Q: What surface of the target does the binder cover?

A: It covers a patch of strands and neighbouring loops in the C-terminal part of YaaA, a peroxide stress protein from Actinomycetota. The structures and binding outcomes are all computed, and none has been measured.

Q: The target sequence is: MLILLPPSEKKATTAGPAISVYTGVLYNALSWATLTKSAQARGSKSLIIISAKYGVLKPLDVIEPYKQKINAGEMREEVTNELSQIPTELIIDCRSSTYKTVWTPPHEKSVEIKVFTKVDGTKKVITHMSKKTRGEVTRLLLLSKKLPTNPRELQAIVAQHYECELLPASENYPWVLEVIC

The starting binder, a 69-residue helical miniprotein, is: MSELQKKILKILSDLYFGHKRQEHAFLEMEHEYEVSGKYPQSAVDMAGRMAKAHAEAKDKIKAIYDAVA

In silico complex, binder last:
């Protein structure tokens, strides 16, 4: 299992592990420091952070805080070469749209997490709620007793806590897990 | 279930998910247009109306699917 995370604009003031340097809403909801030791060990194997400066990061890679914006064209080849070599049965894509262009995972085993908020019965995209829910879904997967190996197993885990619907992959796009927060 | 019924249910399923994907695309477009500040309110509102139209079409297709199944 791989879980793809975006970076955070909000960062700590000092160098440290990437998972601790990114301090935005998603990372606050993930709450790495409050995970069990077993969940952190799973996270160290499963989490991939796409960084505007560093490219592919693991959670415990030491980085310095930075302000650099992403150039997807410069980064795409390196990130693709590195990530395409990682064997996995399932890729859970929690990236923001800006960072999705850096690498396109194989559609058949990739699930995009799309988060919507119901406001007066109408679906809306709300940035803060989307980031929070992606962090919470990530946390849920790291704390789960069993790792999902396919999109339906992922849906079953997330459905215990959220209204969600799984959309099938096609030739042109990955699976989508619609999550209502 | 007849072969015709199976074919009808497959078409309805494909249309359901097609409309649902379009609903998502327009919801994301509505949000992107609103937060960028580069687009008039009429463009934001059009994206919202398109998302709602696809959501309503998906619901009608689901009702037909359930009636045929």
């Amino acid at each position: 299992m791989l879980i793809l995370l975006p970076p955070s604009e909000k960062k700590a003031t000092t160098a440290g592990p990437a998972i601790s340097v990114y301090t935005g809403v998603l990372y606050n909801a993930l709450s790495w420091a409050t995970l069990t030791k077993s969940a952190q060990a799973r996270g160290s194997k499963s989490l991939i952070i796409i960084s505007a400066k560093y490219g592919v990061l693991k959670p415990l890679d030491v980085i310095e805080p930075y302000k650099q914006k992403i150039n997807a064209g410069e980064m795409r080849e390196e990130v693709t070469n590195e990530l395409s070599q990682i064997p996995t049965e399932l890729i859970i894509d929690c990236r923001s749209s800006t960072y999705k262009t850096v690498w396109t995972p194989p559609h058949e085993k990739s699930v995009e997490i799309k988060v919507f908020t119901k406001v007066d019965g109408t679906k809306k995209v709300i940035t803060h709620m989307s980031k929070k829910t992606r962090g919470e879904v990530t946390r849920l997967l790291l704390l789960s007793k069993k790792l999902p190996t396919n999109p339906r197993e992922l849906q079953a885990i997330v459905a215990q806590h959220y209204e969600c619907e799984l959309l099938p992959a096609s030739e042109n796009y990955p699976w989508v897990l619609e999550v209502i927060c | 279930m007849s072969e015709l019924q199976k074919k009808i249910l497959k078409i309805l399923s494909d249309l359901y998910f097609g409309h649902k994907r379009q609903e998502h695309a327009f919801l994301e477009m509505e949000h992107e247009y609103e937060v960028s500040g580069k687009y008039p309110q009429s463009a934001v509102d059009m994206a919202g109306r398109m998302a709602k139209a696809h959501a309503e079409a998906k619901d009608k297709i689901k009702a037909i699917y359930d009636a045929v199944a």

How do I tell their residues apart?

A: Every residue mentioned with a number above 100 is the target's, and the rest are the binder's. Each trial mutates the running best and is compared with it.

Q: In the first helix, Phe17 packs on Leu167 and Pro168, Lys20 forms salt bridges with Glu165 and Glu178, and Arg21 rests on Tyr173. Does Phe17→Ile + Lys20→His + Arg21→Ser make the binder stick better?

A: No, predicted binding is far worse, and no reliable pose emerges. Losing a ring and two positive charges may be too much, but their effects cannot be separated.

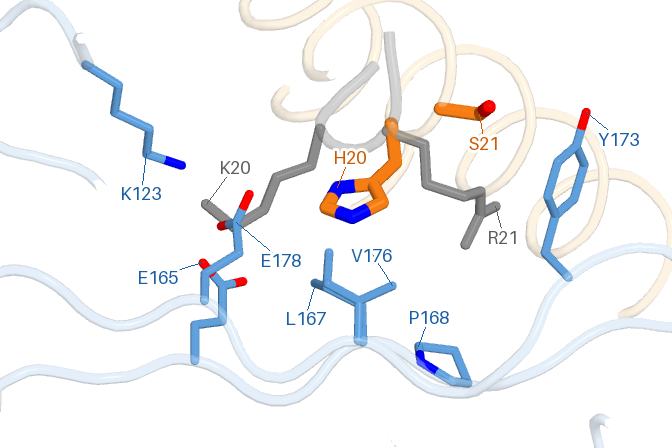
Lys20→His and Arg21→Ser near Glu165, Tyr173 and Glu178, with old side chains gray, new ones orange and target residues blue. These views use one predicted model apiece and draw its polar contacts as dashes; a bond that most other predictions lack is treated as absent in the text.

Q: With Phe17→Glu + Arg21→Glu, at the same Leu167, Pro168 and Tyr173 contacts, is the binder less sticky?

A: Yes, far less in the prediction, with no convincing placement. Two acids probably suit neither these nonpolar surfaces nor the nearby Glu165.

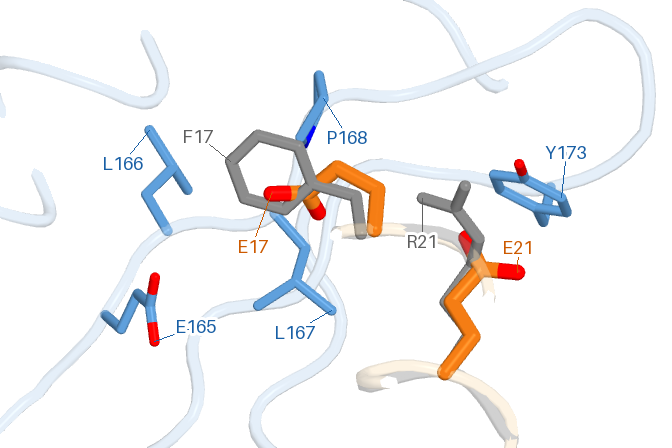
Phe17→Glu and Arg21→Glu, overlaid on the earlier pose near Leu167, Pro168 and Tyr173.

Q: Leu27 packs against Phe116 and Lys123. Does Leu27→Ala hurt?

A: Yes, predicted binding suffers badly, and the pose becomes uncertain. Alanine is probably too short to cover the Phe116 ring, so this single mutation suggests a hydrophobic anchor.

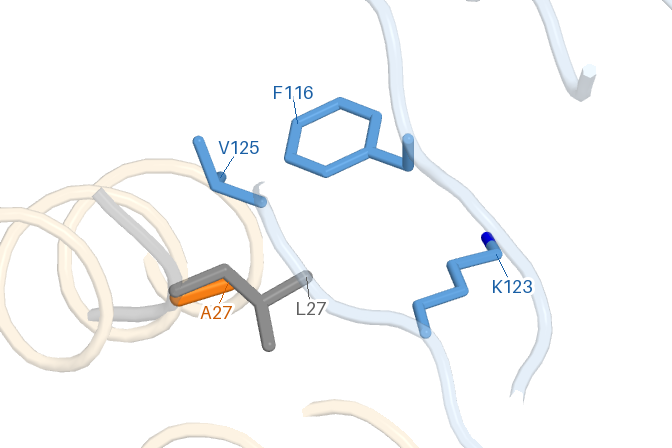
Leu27→Ala, overlaid on the earlier pose near Phe116, Lys123 and Val125.

Q: Val35 has no steady target contact. Is Val35→Glu better, worse or a tie?

A: Better, as modelled. The longer, polar side chain reaches Thr127 and makes a hydrogen bond, which may explain the gain. Glu35 joins the running best.

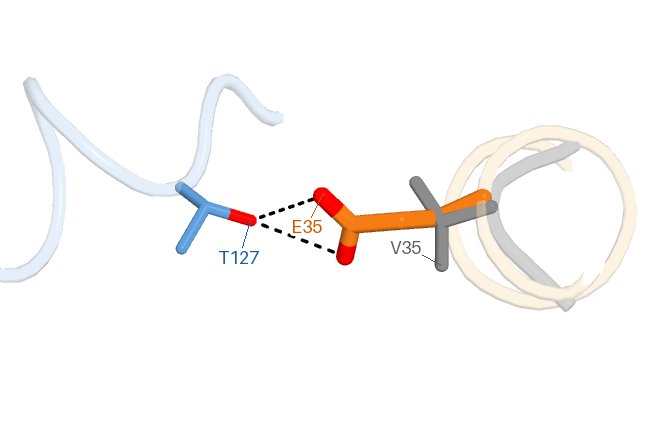
Val35→Glu beside Thr127.

Q: His31 packs on Val125 and Thr127, hydrogen-bonding to the Val125 backbone and to Thr127. Does His31→Asn leave binding intact?

A: Yes, predicted binding is essentially untouched. Asparagine keeps the Val125 packing and the Thr127 bond, which seem sufficient. His31 stays.

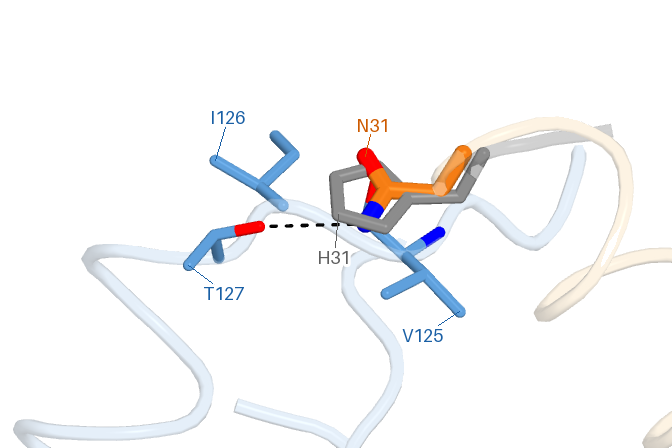
His31→Asn beside Val125, Ile126 and Thr127.

Q: Phe17 sits on Leu167 and Pro168, Arg21 now also bonds to the backbone of Pro168 and Pro174, and Glu23 pairs with Lys123. Does Phe17→Trp + Arg21→Ala + Glu23→Tyr hold on more tightly?

A: Seemingly not; the predicted grip loosens greatly, leaving no dependable pose. Added bulk or lost polar contacts could each be responsible.

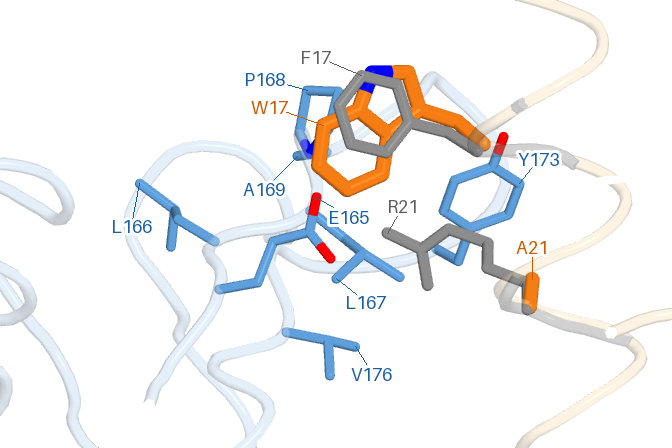
Phe17→Trp and Arg21→Ala, overlaid on the earlier pose near Leu167, Pro168 and Tyr173.

Q: Lys20 pairs with Glu165 and Glu178, though it also lies near the positive Lys123. Does Lys20→Ala improve binding?

A: No, it makes predicted binding worse. Alanine keeps only the Leu167 contact, and His31 stops packing on Thr127. In this setting, the salt bridges appear to outweigh the repulsion.

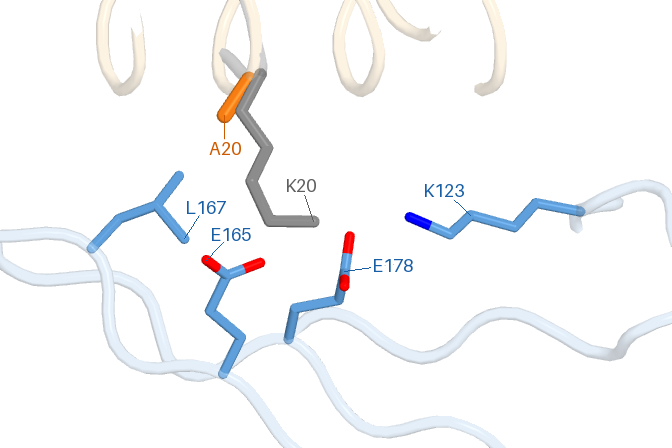
Lys20→Ala near Lys123, Glu165, Leu167 and Glu178.

Q: Phe17 touches Leu167 and Pro168, while Gln22 and Ala69 have no steady contacts. Is Phe17→His + Gln22→Ala + Ala69→Lys less sticky?

A: No, it is predicted to be stickier, and all three mutations carry forward. His17 packs only on Pro168, and the other two make no lasting contact. His24 also loses its packing on Leu167, and His31 on Thr127, so the contacts don't explain the gain.

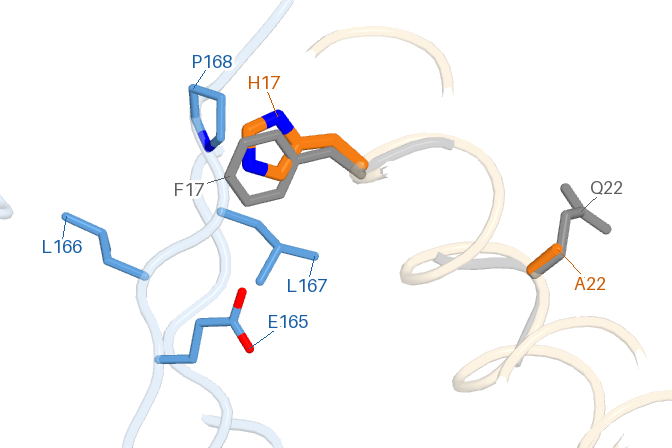
Phe17→His and Gln22→Ala, with Glu165, Leu167 and Pro168.

Q: His31 touches Val125 and Thr127, while Lys7 and second-helix Val44 have no steady partners. Does Lys7→Glu + His31→Asn + Val44→Ile hurt?

A: No, it is essentially neutral in the model and is not kept. Asn31 reproduces histidine's contacts, and the other two stay off the target.

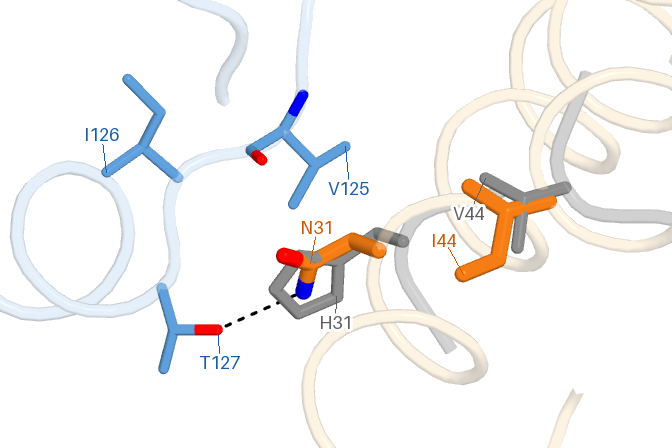
His31→Asn and Val44→Ile, with Val125, Ile126 and Thr127.

Q: How would you tag His31→Asn alone, at that same Val125 and Thr127 site?

A: A predicted tie, so the running best stands. The amide packs and hydrogen-bonds much as the ring does.

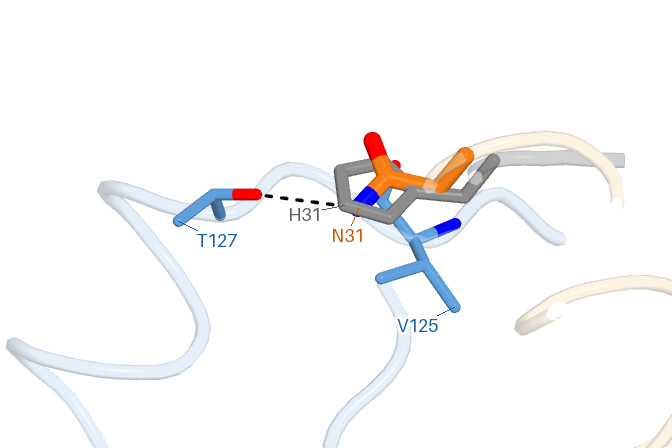
His31→Asn between Val125 and Thr127.

Q: Met29 has no steady contact, unlike His31. Does Met29→Gln + His31→Asn leave binding intact?

A: Yes, computed binding stays about level, and neither is kept. Asn31 again meets Val125 and Thr127, while Gln29 finds no partner.

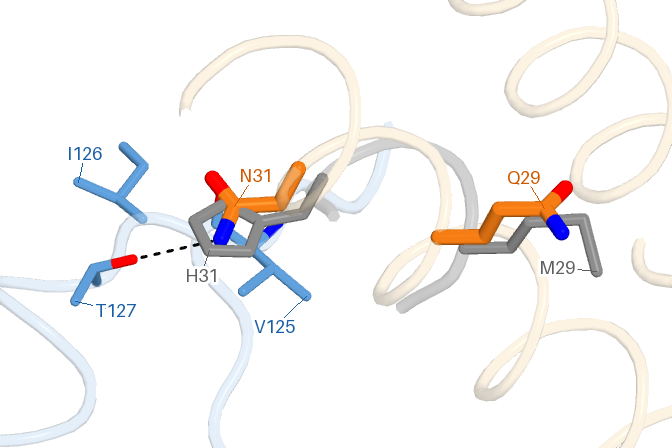
His31→Asn and Met29→Gln, with Val125, Ile126 and Thr127.

Q: Glu23 pairs with Lys123, and Glu30 with Lys124. His24 packs on Lys114, Phe116 and Glu178, hydrogen-bonding to the last. Does Glu23→Gln + His24→Asn + Glu30→Ile grip more tightly?

A: Seemingly not; predicted binding drops sharply, with no trustworthy pose. Two salt bridges and a well-packed ring go together, so any of them could matter.

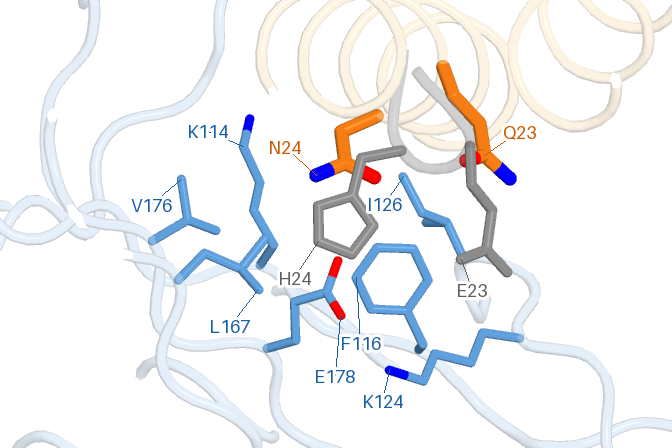
His24→Asn and Glu23→Gln, with Lys114, Phe116, Lys124 and Glu178.

Q: Arg21 holds the Pro168, Tyr173 and Pro174 loop, and Glu23 pairs with Lys123. Does Arg21→Gln + Glu23→Pro stick better?

A: No, it is predicted to be far worse, and its placement is unresolved. Proline tends to disrupt a helix, and glutamine lacks arginine's reach and charge. Either could contribute.

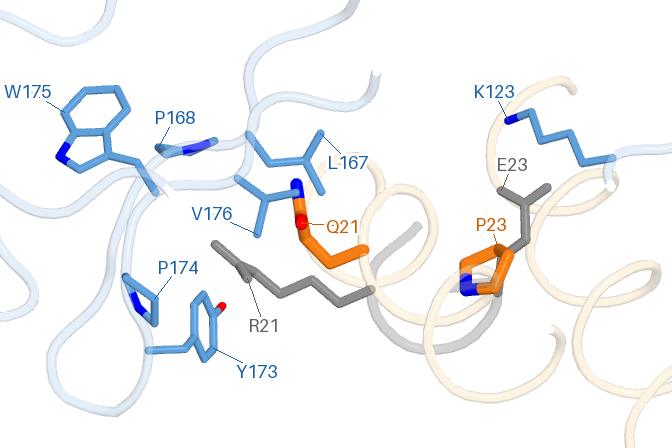
Arg21→Gln and Glu23→Pro, overlaid on the earlier pose near Lys123, Pro168 and Tyr173.

Q: Is the binder less sticky with only Met29→Gln, at a position without steady contacts?

A: No, it is expected to be about equally sticky. Glutamine makes no contact either, and Met29 remains.

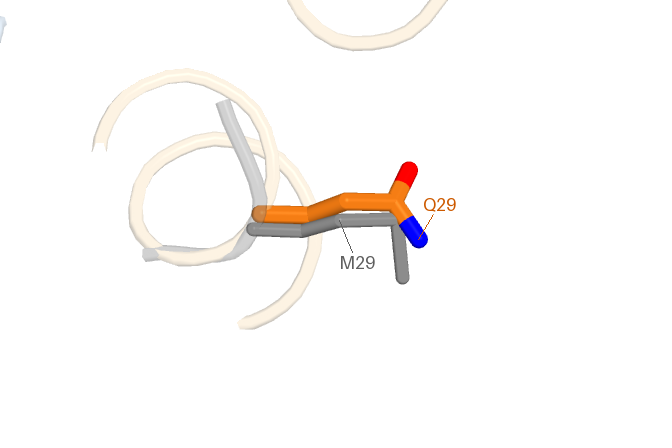
Met29→Gln, with no target residue close enough to draw.

Q: Lys20 pairs with Glu165 and Glu178, and Arg21 bonds to the loop backbone beside Tyr173. Does Lys20→Thr + Arg21→Phe hurt?

A: Yes, predicted binding suffers greatly. Thr20 only grazes Leu167 and Glu178, and Phe21 packs on Tyr173 without arginine's hydrogen bonds. Tyr16 loses Glu165, and Glu28 loses Lys114. New links from Lys10 to Glu171 and His17 to the Pro168 backbone apparently cannot compensate.

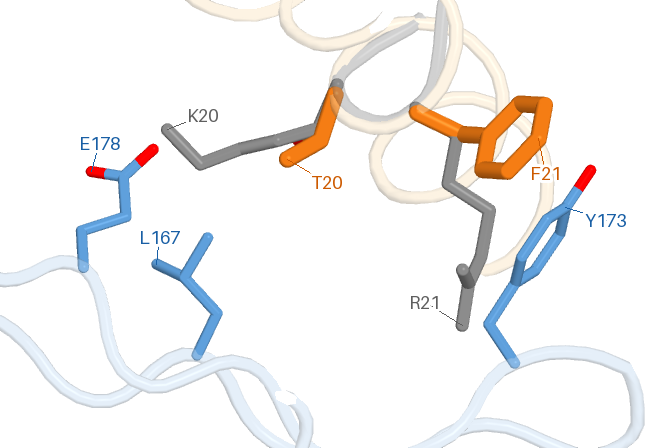
Arg21→Phe and Lys20→Thr near Leu167, Tyr173 and Glu178, with the old binder overlaid on the new pose.

Q: Tyr16 packs on and hydrogen-bonds to Glu165, His31 meets Val125 and Thr127, and second-helix Lys52 has no steady partner. Is Tyr16→Met + His31→Glu + Lys52→Glu better, worse or a tie?

A: Worse, by prediction. The binder shifts, with Glu31 bonding to Thr127 and its backbone, and Asp14 reaching Ser170 and Asn172. Neither Met16 nor Glu52 holds a contact, Lys20 loses its Glu165 salt bridge, and His17 and Arg21 lose contacts with Pro168. Those losses may outweigh the gains.

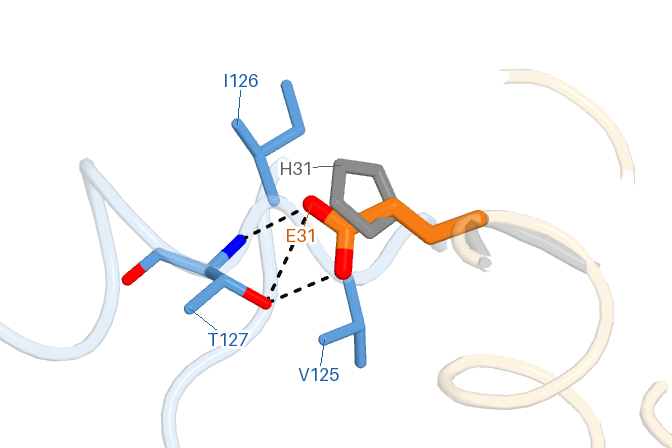
His31→Glu near Val125, Ile126 and Thr127, with the old binder overlaid on the new pose.

Q: Does Lys20→Ala + His31→Asn, altering both the Glu165 and Glu178 salt bridges and the Val125 and Thr127 contacts, leave binding intact?

A: Yes, and predicted binding improves, making this the running best. The pose shifts: Ala20 just brushes Leu167 and Glu178, Tyr16 leaves Glu165, and His17 stops packing on Pro168. Asn31 adds Ile126 packing and a bond to the Thr127 backbone, while Asp14 bonds to Ser170 and the backbone of Glu171 and Asn172.

Ala20 alone scored worse in an earlier design, and Asn31 alone tied. Together, in this background, the smaller side chains may let the helix settle differently.

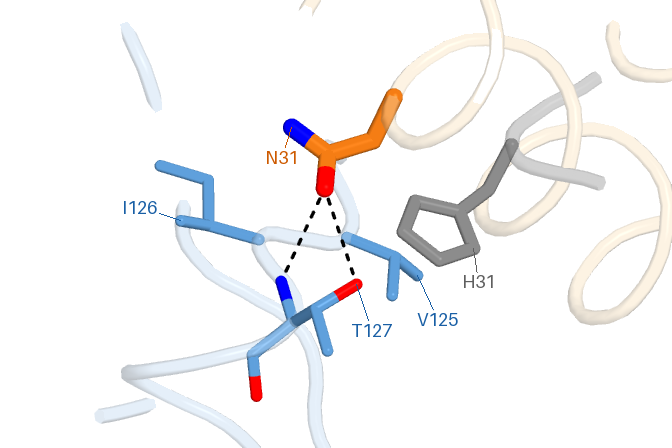
His31→Asn against Val125, Ile126 and Thr127.

Q: Asp14 hydrogen-bonds along Ser170, Glu171 and Asn172, and packs on Asn172 and Tyr173. Does Asp14→Ile hold on more tightly?

A: Seemingly not; the modelled grip is far looser. Isoleucine makes no steady contact, probably because it cannot accept the loop's hydrogen bonds. Tyr16 regains Glu165 and Leu27 picks up Lys124, but Asp14 stays.

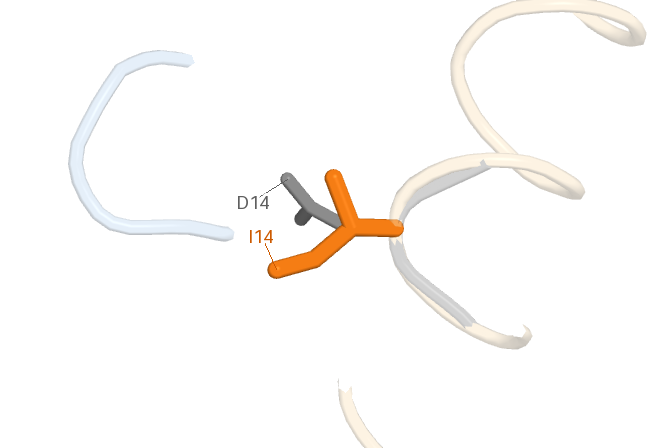
Asp14→Ile, with the old binder overlaid on the new pose and no target residue close enough to draw.

Q: Which design is best overall?

A: The one carrying Phe17→His + Lys20→Ala + Gln22→Ala + His31→Asn + Val35→Glu + Ala69→Lys. It is predicted to bind far better than the start, with a confidently modelled interface.

Its sequence is: MSELQKKILKILSDLYHGHARAEHAFLEMENEYEESGKYPQSAVDMAGRMAKAHAEAKDKIKAIYDAVK

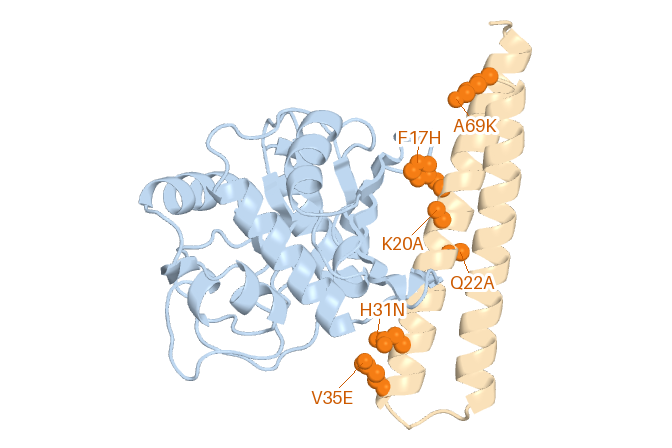
The final complex, with the target pale blue, the binder pale orange and the mutated side chains as orange spheres.

Q: What does this target want from a binder?

A: The predictions favor one helix with a hydrophobic middle and polar contacts on either side. Leu27 covers Phe116, Lys123 and Val125, while Asp14 accepts hydrogen bonds from the Ser170 to Asn172 loop. Single mutations support both most directly. Asn31 supplies a compact amide for Thr127 and its backbone, favored together with a small Ala20.

Between these sites, His17 bonds to the Pro168 backbone, Arg21 pairs with Glu112, and both pack on Tyr173. His24 lies on Lys114, Phe116 and Val125 and bonds to the Val115 backbone, while Tyr16 covers Leu167. These roles are less certain, because those positions only change in combination. Glu35 helps when introduced but has no steady contact in the final pose.

The predictions argue against shrinking Leu27 to alanine or making position 14 hydrophobic. They also suggest caution with a mid-helix proline, paired acids at 17 and 21, and any replacement of Arg21, since every variant lacking it fares far worse.